# Fitting a nanobody to the helices of a TetR regulator

A protein surface that mixes acidic, basic and greasy side chains poses an awkward chemical problem: a binder must cover the nonpolar patches while finding partners for any polar groups it takes out of water. Here that surface is a largely helical site on a TetR family transcriptional regulator from Gammaproteobacteria, and the binder is a 122-residue nanobody.

Target sequence: MTMQNKMATTRSVGRPSKKQPKISAEIIINAAIKFIDYHGFSALSMRALAKEMGINPMTIYYYFEDKECLVKSIANHLYADIKPNLSDTPSEQIKQLLTEYRGYIVRYPELTLSIFNHPNTFPEQAKRITDTLINLAMKLSLSPEQATLWVYILVDFTHGAALAVSNRQNMDNDISDINYYHQGIDALLRNLNKDYI

Starting nanobody: EVQLQASGGGFVQPGGSLRLSCAASGSTRRLIRIGWFRQAPGKEREFVSAINWNWSTLSYYADSVKGRFTISRDNSKNTVYLQMNSLRAEDTATYYCAPVLLISFGVIVDYWGQGTQVTVSS

Computed backbone of the complex, before any changes:
């Protein structure tokens, strides 16, 4: 842990009188994301994060009431960049959004599982992504009810596929895994207009 | 773990072109995006361009390079390219590629590798 300055950035040595950056919620969230990448989600605590950042734990509590609040904020931060490419067709936008979401689940599987176990940590950005997917499905001539059902099917498939990859040994490269995921998504998308809902 | 190797730098006259390569090896399963950054002597490292690693058409550019630089990806070679056209003296820098987690917040989770030098001068 103390030797891990090389894992974050190249750092200079022997710098006197450097001005300390002002702590903000964003700085804490970014540090927490890096903490998870280097130490794992199970190691994350308010005190462990404060120790890693070299700050008083009360500074973190000023911004985040508890760990669940911090976790929700981390998830919102991660998912904020998941946006549709408006130049693509609705079907391609659905696939693109789900593929990006898959990427974050594969990278942070324990975070994803923690959110499942603690519904109050469900991030607003996940609702935005779900609403975007539903609107895109409606552009494929689905009723609001059909669109909602199919989006839940696609999202649940994505969760299962991504978590299964996270449980495997690092024997396969991501290209093979993502190709199988895309075959599943394509199969589901081909069946959106069938009369069994 | 992923390893990223930048290459393709060189000397070029103003108005010239170069293509940089960033080859990914090892496990790419955790990659979200790959980005290019540059650092001129005495200046801070700055964002140049990024591309989503997964199936996506999304690319990102700093204002200073829009219209002159194009980022692209060849999935069969696990390689990202930065095509740099209409090069200017101000583009002289060491160029680095790195995994990018978040565009909006500039979060990079891996350390910086060796860069490739681009020198634009008459």
């Amino acid at each position: 842990m103390t030797m891990q300055n090389k894992m974050a950035t190249t750092r200079s040595v022997g710098r006197p009188s450097k001005k300390q950056p002002k702590i903000s919620a964003e700085i804490i969230i970014n540090a927490a994301i890096k903490f998870i990448d280097y130490h794992g989600f199970s190691a994350l605590s308010m005190r462990a994060l404060a120790k890693e950042m070299g700050i008083n734990p009360m500074t973190i509590y000023y911004y985040f009431e508890d760990k669940e609040c911090l976790v929700k904020s981390i998830a919102n931060h991660l998912y904020a960049d998941i946006k549709p490419n408006l130049s693509d067709t609705p079907s391609e936008q659905i696939k693109q959004l789900l593929t990006e979401y898959r990427g974050y689940i594969v990278r942070y599987p324990e975070l994803t599982l923690s959110i499942f176990n603690h519904p109050n940590t469900f991030p607003e950005q996940a609702k935005r992504i779900t609403d975007t997917l539903i609107n895109l499905a409606m552009k494929l001539s689905l009723s609001p009810e059909q669109a909602t059902l199919w989006v839940y099917i696609l999202v649940d498939f994505t969760h299962g596929a991504a978590l299964a990859v996270s449980n495997r040994q690092n024997m396969d490269n991501d290209i093979s895994d993502i190709n199988y995921y895309h075959q599943g998504i394509d199969a589901l998308l081909r069946n959106l207009n069938k009369d069994y809902i | 773990e992923v390893q990223l190797q930048a290459s393709g730098g060189g000397f070029v006259q103003p108005g010239g072109s170069l293509r940089l390569s960033c080859a990914a090896s090892g496990s790419t399963r955790r990659l979200i995006r790959i980005g290019w950054f540059r650092q001129a002597p005495g200046k801070e490292r700055e964002f140049v361009s990024a591309i989503n690693w997964n199936w996506s058409t999304l690319s990102y550019y700093a204002d200073s390079v829009k219209g002159r630089f194009t980022i692209s990806r060849d999935n069969s070679k696990n390689t990202v390219y930065l095509q740099m056209n209409s090069l200017r003296a101000e583009d002289t820098a060491t160029y680095y590629c790195a995994p990018v987690l978040l565009i909006s917040f500039g979060v990079i989770v891996d350390y910086w590798g060796q860069g490739t030098q681009v020198t634009v001068s008459s």

Every structure and outcome here is a computed prediction, and no binding has been measured. Numbering runs sequentially along each chain rather than following an antibody scheme. Each step mutates the incumbent, the best nanobody so far, and its mutations are carried forward only if the variant beats it.

## Step 1

N52→T in CDR2 and V109→L in CDR3 rank lower than the starting design. Binder N52 hydrogen-bonds to target E100, whereas threonine holds no steady contact, perhaps because its hydroxyl cannot reach. Leucine at 109 gains packing against target D37, but a carboxylate offers little reward to a hydrocarbon. Binder L101 also loses target L78 and Y108.

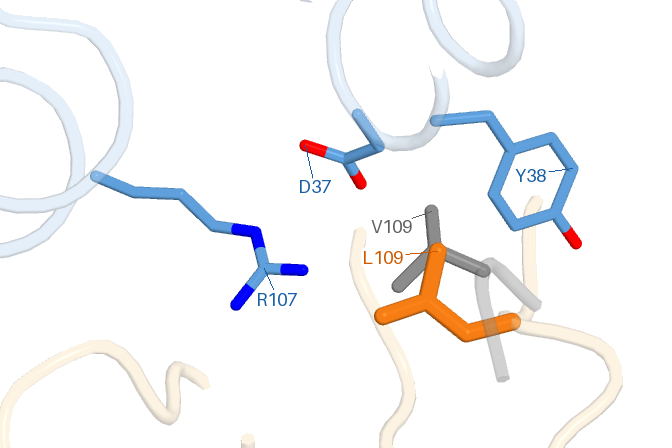
V109→L near target D37, Y38 and R107, with the old side chain gray, the new one orange and target residues blue. These views use one predicted model apiece and draw its polar contacts as dashes; the text follows the consensus of the predictions, so the two can differ.

## Step 2

With F105→L and Y111→D, both in CDR3, the modelled interface deteriorates sharply. Leucine meets the same target residues as phenylalanine, E26 and H77, and position 111 has no steady contact in either form. The pose shifts, however, and binder S104 loses its side-chain hydrogen bond to target D81. The local contacts alone do not explain so large a drop.

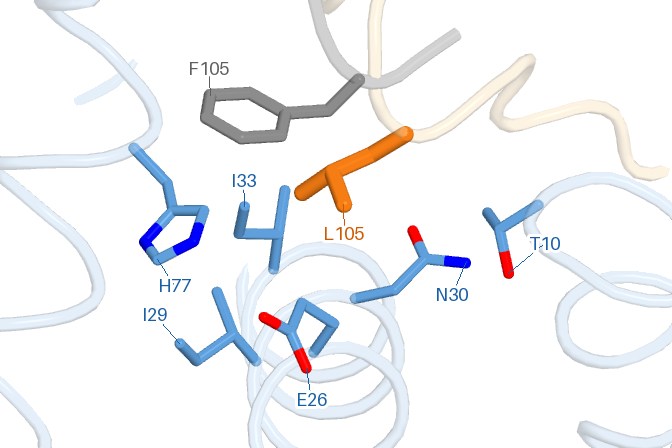
F105→L beside target E26, N30 and H77.

## Step 3

The variant with T28→N in CDR1 and L102→E in CDR3 scores below the incumbent. In a shifted pose, binder N28 hydrogen-bonds along target D172, N173 and D174, where threonine only grazes D174. Binder E102 hydrogen-bonds to target H77 but gives up the leucine's packing on L78. Placing a charge beside that greasy patch may cost more than the new bonds repay.

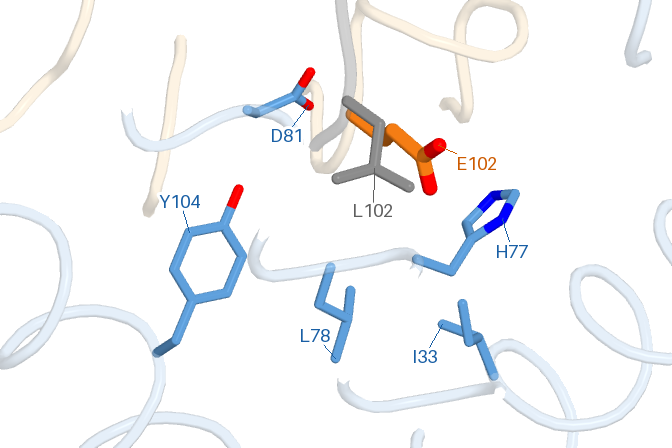
L102→E near target H77, L78 and D81.

## Step 4

Combining I103→T and S104→N in CDR3 gives a design that ranks far lower. In the incumbent, both binder residues hydrogen-bond to target D81 through their backbones, and the serine adds its hydroxyl. The variant cannot be placed reliably. Backbone bonds depend on loop shape, so these side chains may disturb the turn facing D81.

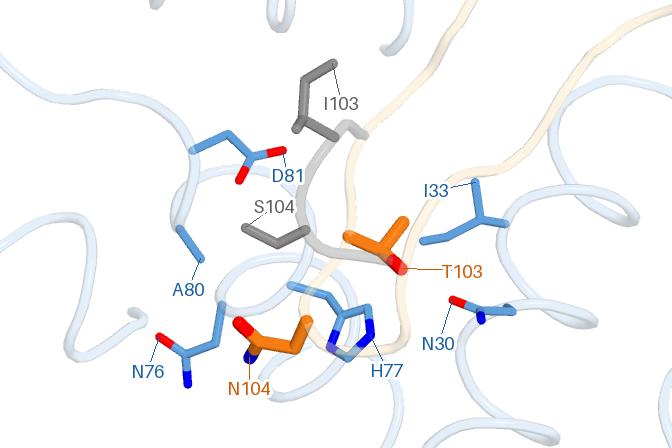
I103→T and S104→N laid onto the incumbent's pose, near target H77, A80 and D81.

## Step 5

I103→Y with F105→K, again in CDR3, is expected to make a weaker binder. The tyrosine keeps the backbone bond to target D81, packs against H77 and hydrogen-bonds to N30. The lysine touches target E26 without forming a salt bridge and loses H77. As the pose moves, binder L101 loses its backbone bond to target Y104, so the local gains may come at a neighbour's expense.

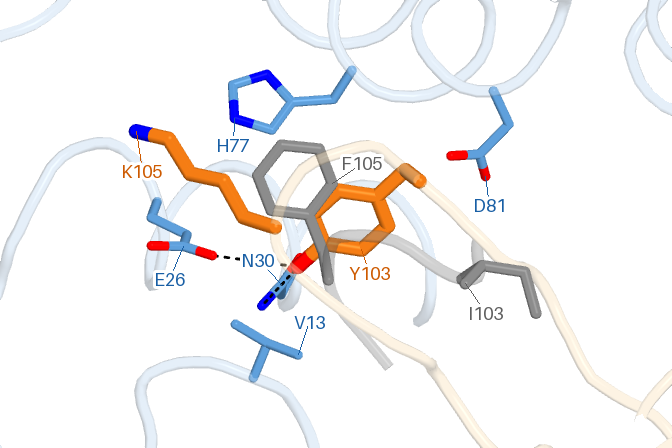
I103→Y and F105→K near target E26, N30, H77 and D81.

## Step 6

R33→K in CDR1 and L101→N in CDR3 score far below the incumbent. Binder R33 forms a salt bridge with target E100 and a hydrogen bond to Y104, while binder L101 nestles among target L78, Y104, R107 and Y108. The variant has no dependable pose. Lysine keeps the charge but lacks arginine's broad hydrogen-bonding head, and asparagine is too polar to mimic leucine; either could be responsible.

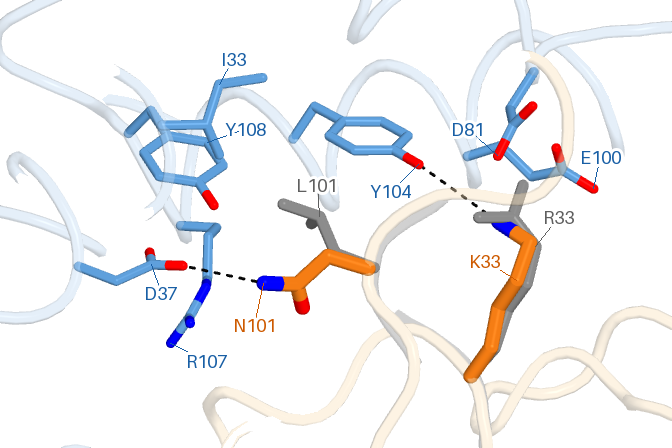
R33→K and L101→N near target E100, Y104, R107 and Y108.

## Step 7

The modelled interface deteriorates badly under N52→L in CDR2 and I103→T in CDR3. Leucine rests against target E100 but cannot replace the asparagine's hydrogen bond. In the shifted pose, binder T103 loses the backbone bond to target D81 and only brushes residues such as I33, H77 and L78. Both variants containing this threonine fare poorly, though each carries another mutation.

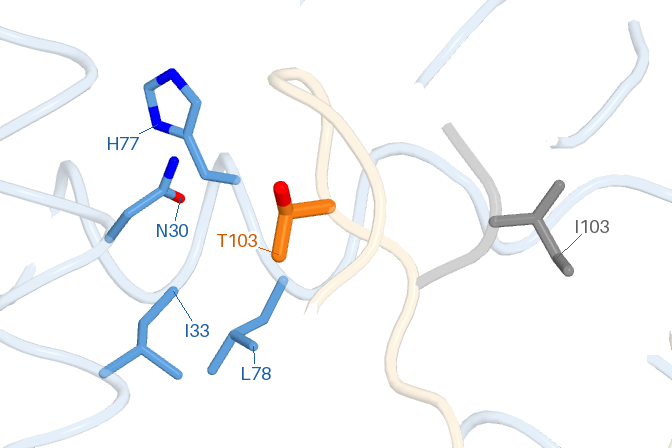
I103→T near target N30, I33, H77 and L78, with the old binder laid onto the new pose.

## Step 8

R33→Y in CDR1 together with N54→D in CDR2 ranks far lower. No trustworthy pose emerges, so only the old contacts guide us. Tyrosine cannot reproduce the arginine's salt bridge to target E100, and aspartate adds negative charge where the asparagine lies against neighbouring T99. Both changes plausibly make the binder less suited to this acidic spot.

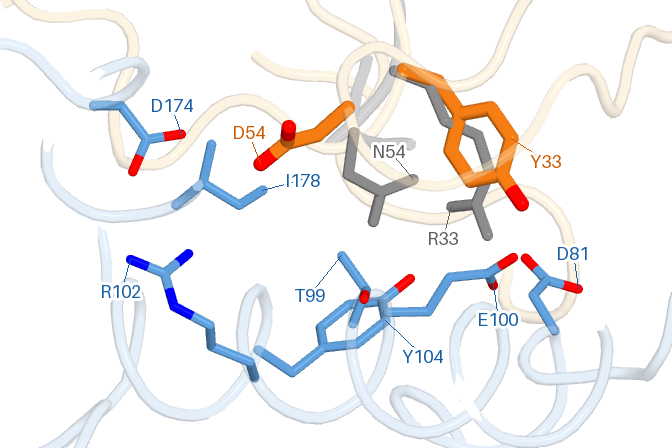
R33→Y and N54→D laid onto the incumbent's pose, near target T99, E100 and Y104.

## Step 9

With L58→V in CDR2 and D110→G in CDR3, the design ranks about level with the incumbent, which stays. Valine packs against target N85 as leucine does, and neither residue at 110 holds a steady contact. The pose shifts, but these positions appear fairly tolerant in this design.

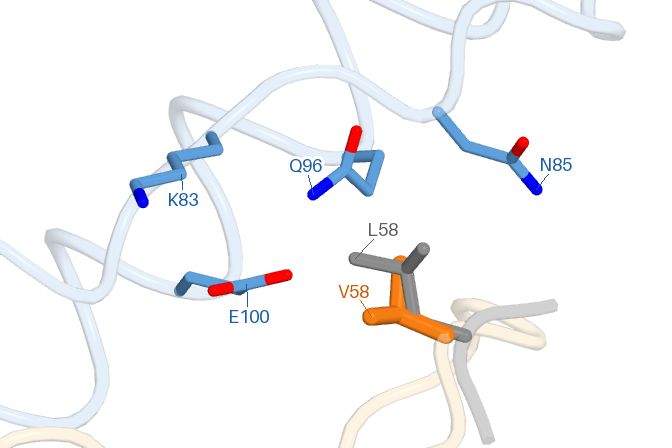
L58→V near target K83, N85 and Q96.

## Step 10

A weaker binder is expected from R29→H in CDR1 and F105→Q in CDR3. Binder R29 stretches across target V106, V165 and D174 and hydrogen-bonds to the V165 backbone; the shorter histidine merely skims N173. Binder R30 also loses a bond to the backbone of target R107. Glutamine at 105 hydrogen-bonds to target H77 but leaves E26. Lost reach in CDR1 is a likely contributor.

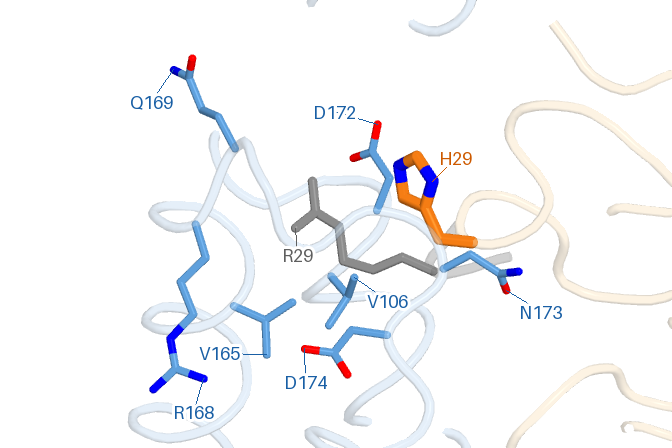
R29→H near target V106, V165, N173 and D174.

## Step 11

Two CDR1 mutations, S27→R and R33→T, score far below the incumbent. The variant's placement is too uncertain to interpret. Binder S27 has no steady contact to lose, whereas threonine at 33 has neither the charge nor the length to link target E100 and Y104. That makes position 33 the likelier cause, although the added arginine could also interfere.

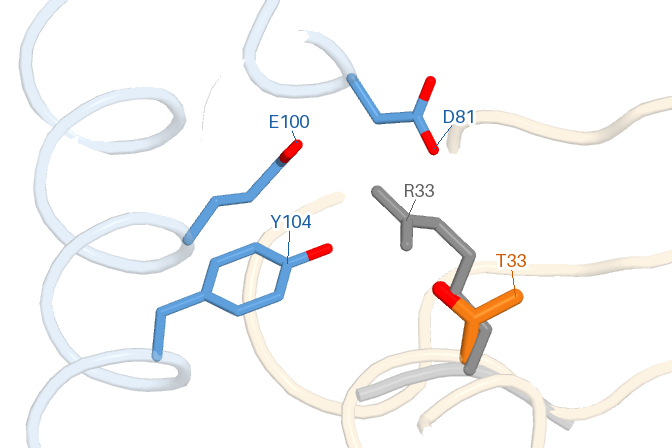
R33→T laid onto the incumbent's pose, near target D81, E100 and Y104.

## Step 12

R29→E in CDR1 and F105→V in CDR3 are expected to give a much weaker binder. The prediction settles on no convincing pose. Glutamate reverses the charge near target D174 and cannot donate arginine's hydrogen bond to the V165 backbone. Valine also offers less surface to target E26 and H77, so blame cannot be assigned cleanly.

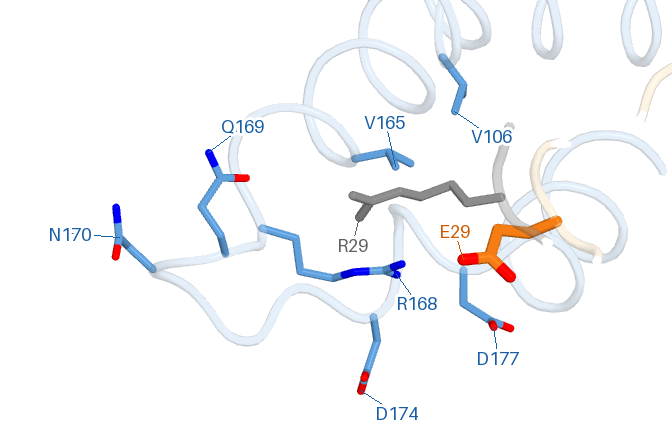
R29→E near target V106, V165, D174 and D177.

## Step 13

With L102→V and G106→N, both in CDR3, the modelled interface improves, and this variant becomes the incumbent. Valine keeps target L78 but releases H77, while the asparagine only grazes N30. The gains appear elsewhere as the pose shifts: binder V107 packs against target I33, and binder D110 forms a salt bridge with K34, although binder L101 loses target L78 and Y108. A smaller hydrophobe and the loss of a flexible glycine may together reseat the loop.

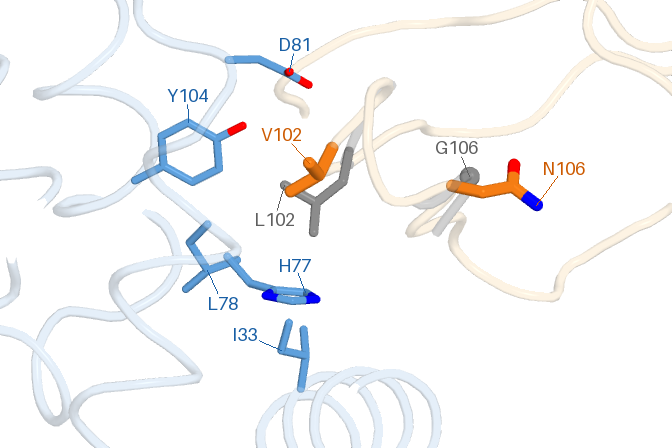
L102→V and G106→N near target I33, H77 and L78.

## Step 14

F105→G and D110→L, both in CDR3, rank far lower than the incumbent. Glycine surrenders the ring's packing on target E26, H77 and A80 and scarcely reaches D81. Leucine trades the salt bridge with target K34 for nonpolar contact with acidic D37, probably a poor exchange. The pose moves, and binder L101 loses its backbone bond to target Y104.

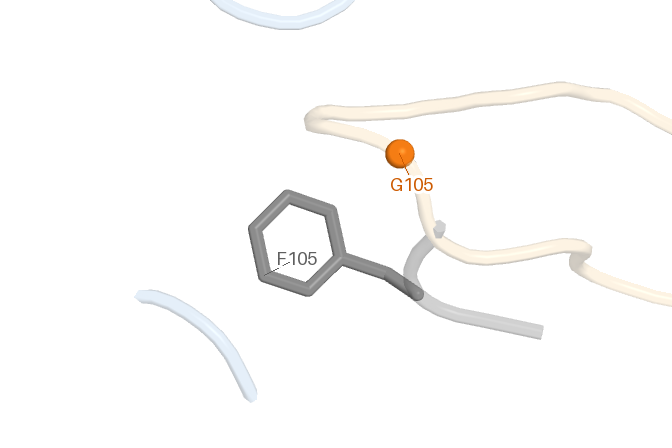
F105→G with the old binder laid onto the new pose, where no target residue is close enough to be drawn.

## Step 15

I103→V with F105→G in CDR3 scores above the incumbent and replaces it. Binder V103 packs against target I33 and H77, and the backbone bond to D81 passes from position 103 to G105. In the shifted pose, binder R33 reaches target M3 and framework F47 reaches M7 and A8, while CDR2 gives up some packing.

Removing the ring may let the backbone approach D81. Since the same glycine appears in step 14, its value evidently depends on the accompanying mutation.

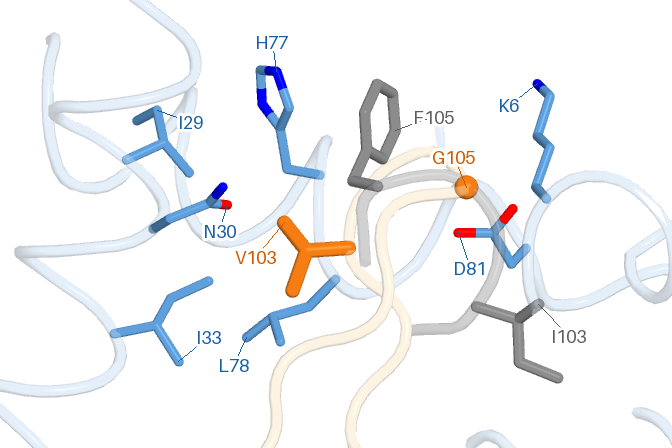
I103→V and F105→G near target I33, H77 and D81.

## Step 16

The modelled interface deteriorates severely with S27→R and I32→K in CDR1. Binder S27 hardly meets target D172, but binder I32 sits snugly against target G103, Y104 and R107. The variant has no credible pose. Lysine would bring a positive charge into that close packing beside an arginine, a plausible cause, although S27→R also appears in step 11.

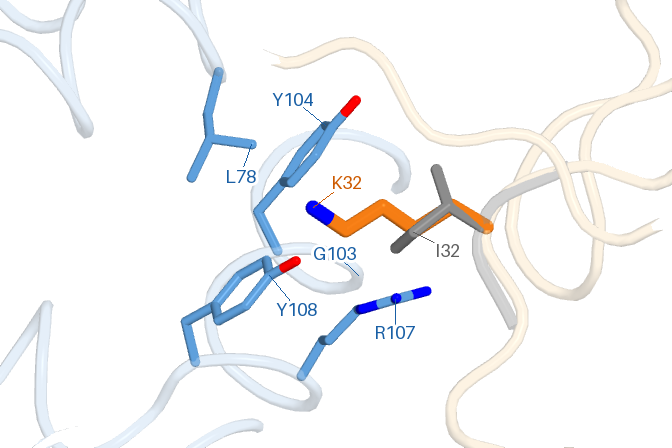
I32→K laid onto the incumbent's pose, near target G103, Y104 and R107.

## Step 17

N54→D in CDR2 and L101→N in CDR3 score far below the incumbent. In the current pose, binder N54 leans on target I178 and binder L101 on target R107; the variant cannot be positioned with confidence. Both mutations make a packing residue more polar, probably making it costlier to bury. Each also features in an earlier steep decline, but neither is tested alone.

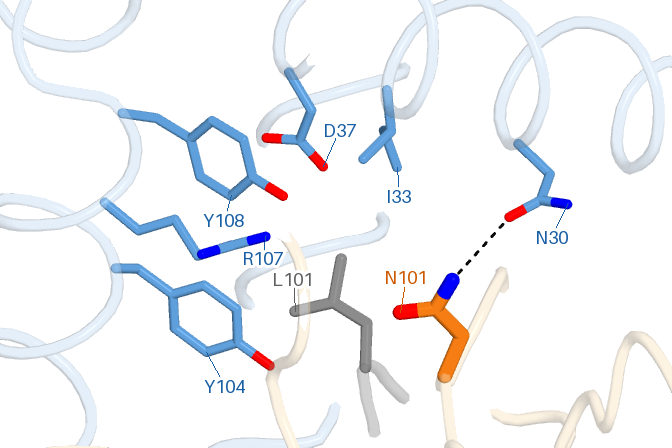
L101→N near target Y104, R107 and Y108.

## The resulting design

The best design comes from step 15 and carries L102→V, I103→V, F105→G and G106→N. It ranks far higher than the start, and its predicted interface is confident.

Final nanobody: EVQLQASGGGFVQPGGSLRLSCAASGSTRRLIRIGWFRQAPGKEREFVSAINWNWSTLSYYADSVKGRFTISRDNSKNTVYLQMNSLRAEDTATYYCAPVLVVSGNVIVDYWGQGTQVTVSS

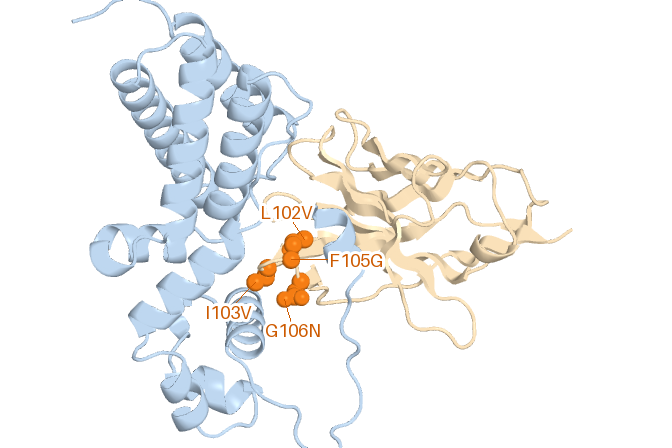
The whole final complex, with the target pale blue, the binder pale orange and side chains that differ from the start as orange spheres.

## What this target asks of a binder

The mutations come in pairs, so preferences at single positions are inferences. In CDR1, the predictions favor keeping arginine at 33 to link target E100 and Y104, and arginine at 29 to reach the backbone of target V165 and R168. Binder R30, never mutated, forms a salt bridge with target D37. Nonpolar I32 and L101 suit the surface around target Y104 and R107.

In CDR3, the predictions favor compact hydrophobes and a backbone that can meet the target. Binder V102 ends up against target M3, M7 and D81, and V103 against I33 and H77. Binder S104 and G105 offer backbone hydrogen bonds to target D81, while N106 bonds to E26. Around this core, binder W55 covers target K95, Q96, T99 and H182, and framework F37, F47 and Y60 pack along the target's N-terminal segment.

The predictions argue against replacing binder R29 or R33, putting charge at 32, 54 or 102, and placing small polar residues at 101 or 103. They also disfavor swapping the hydrogen-bonding N52 for threonine or leucine. Glycine at 105 is favored only in context, here alongside valine at 103 with D110 retained.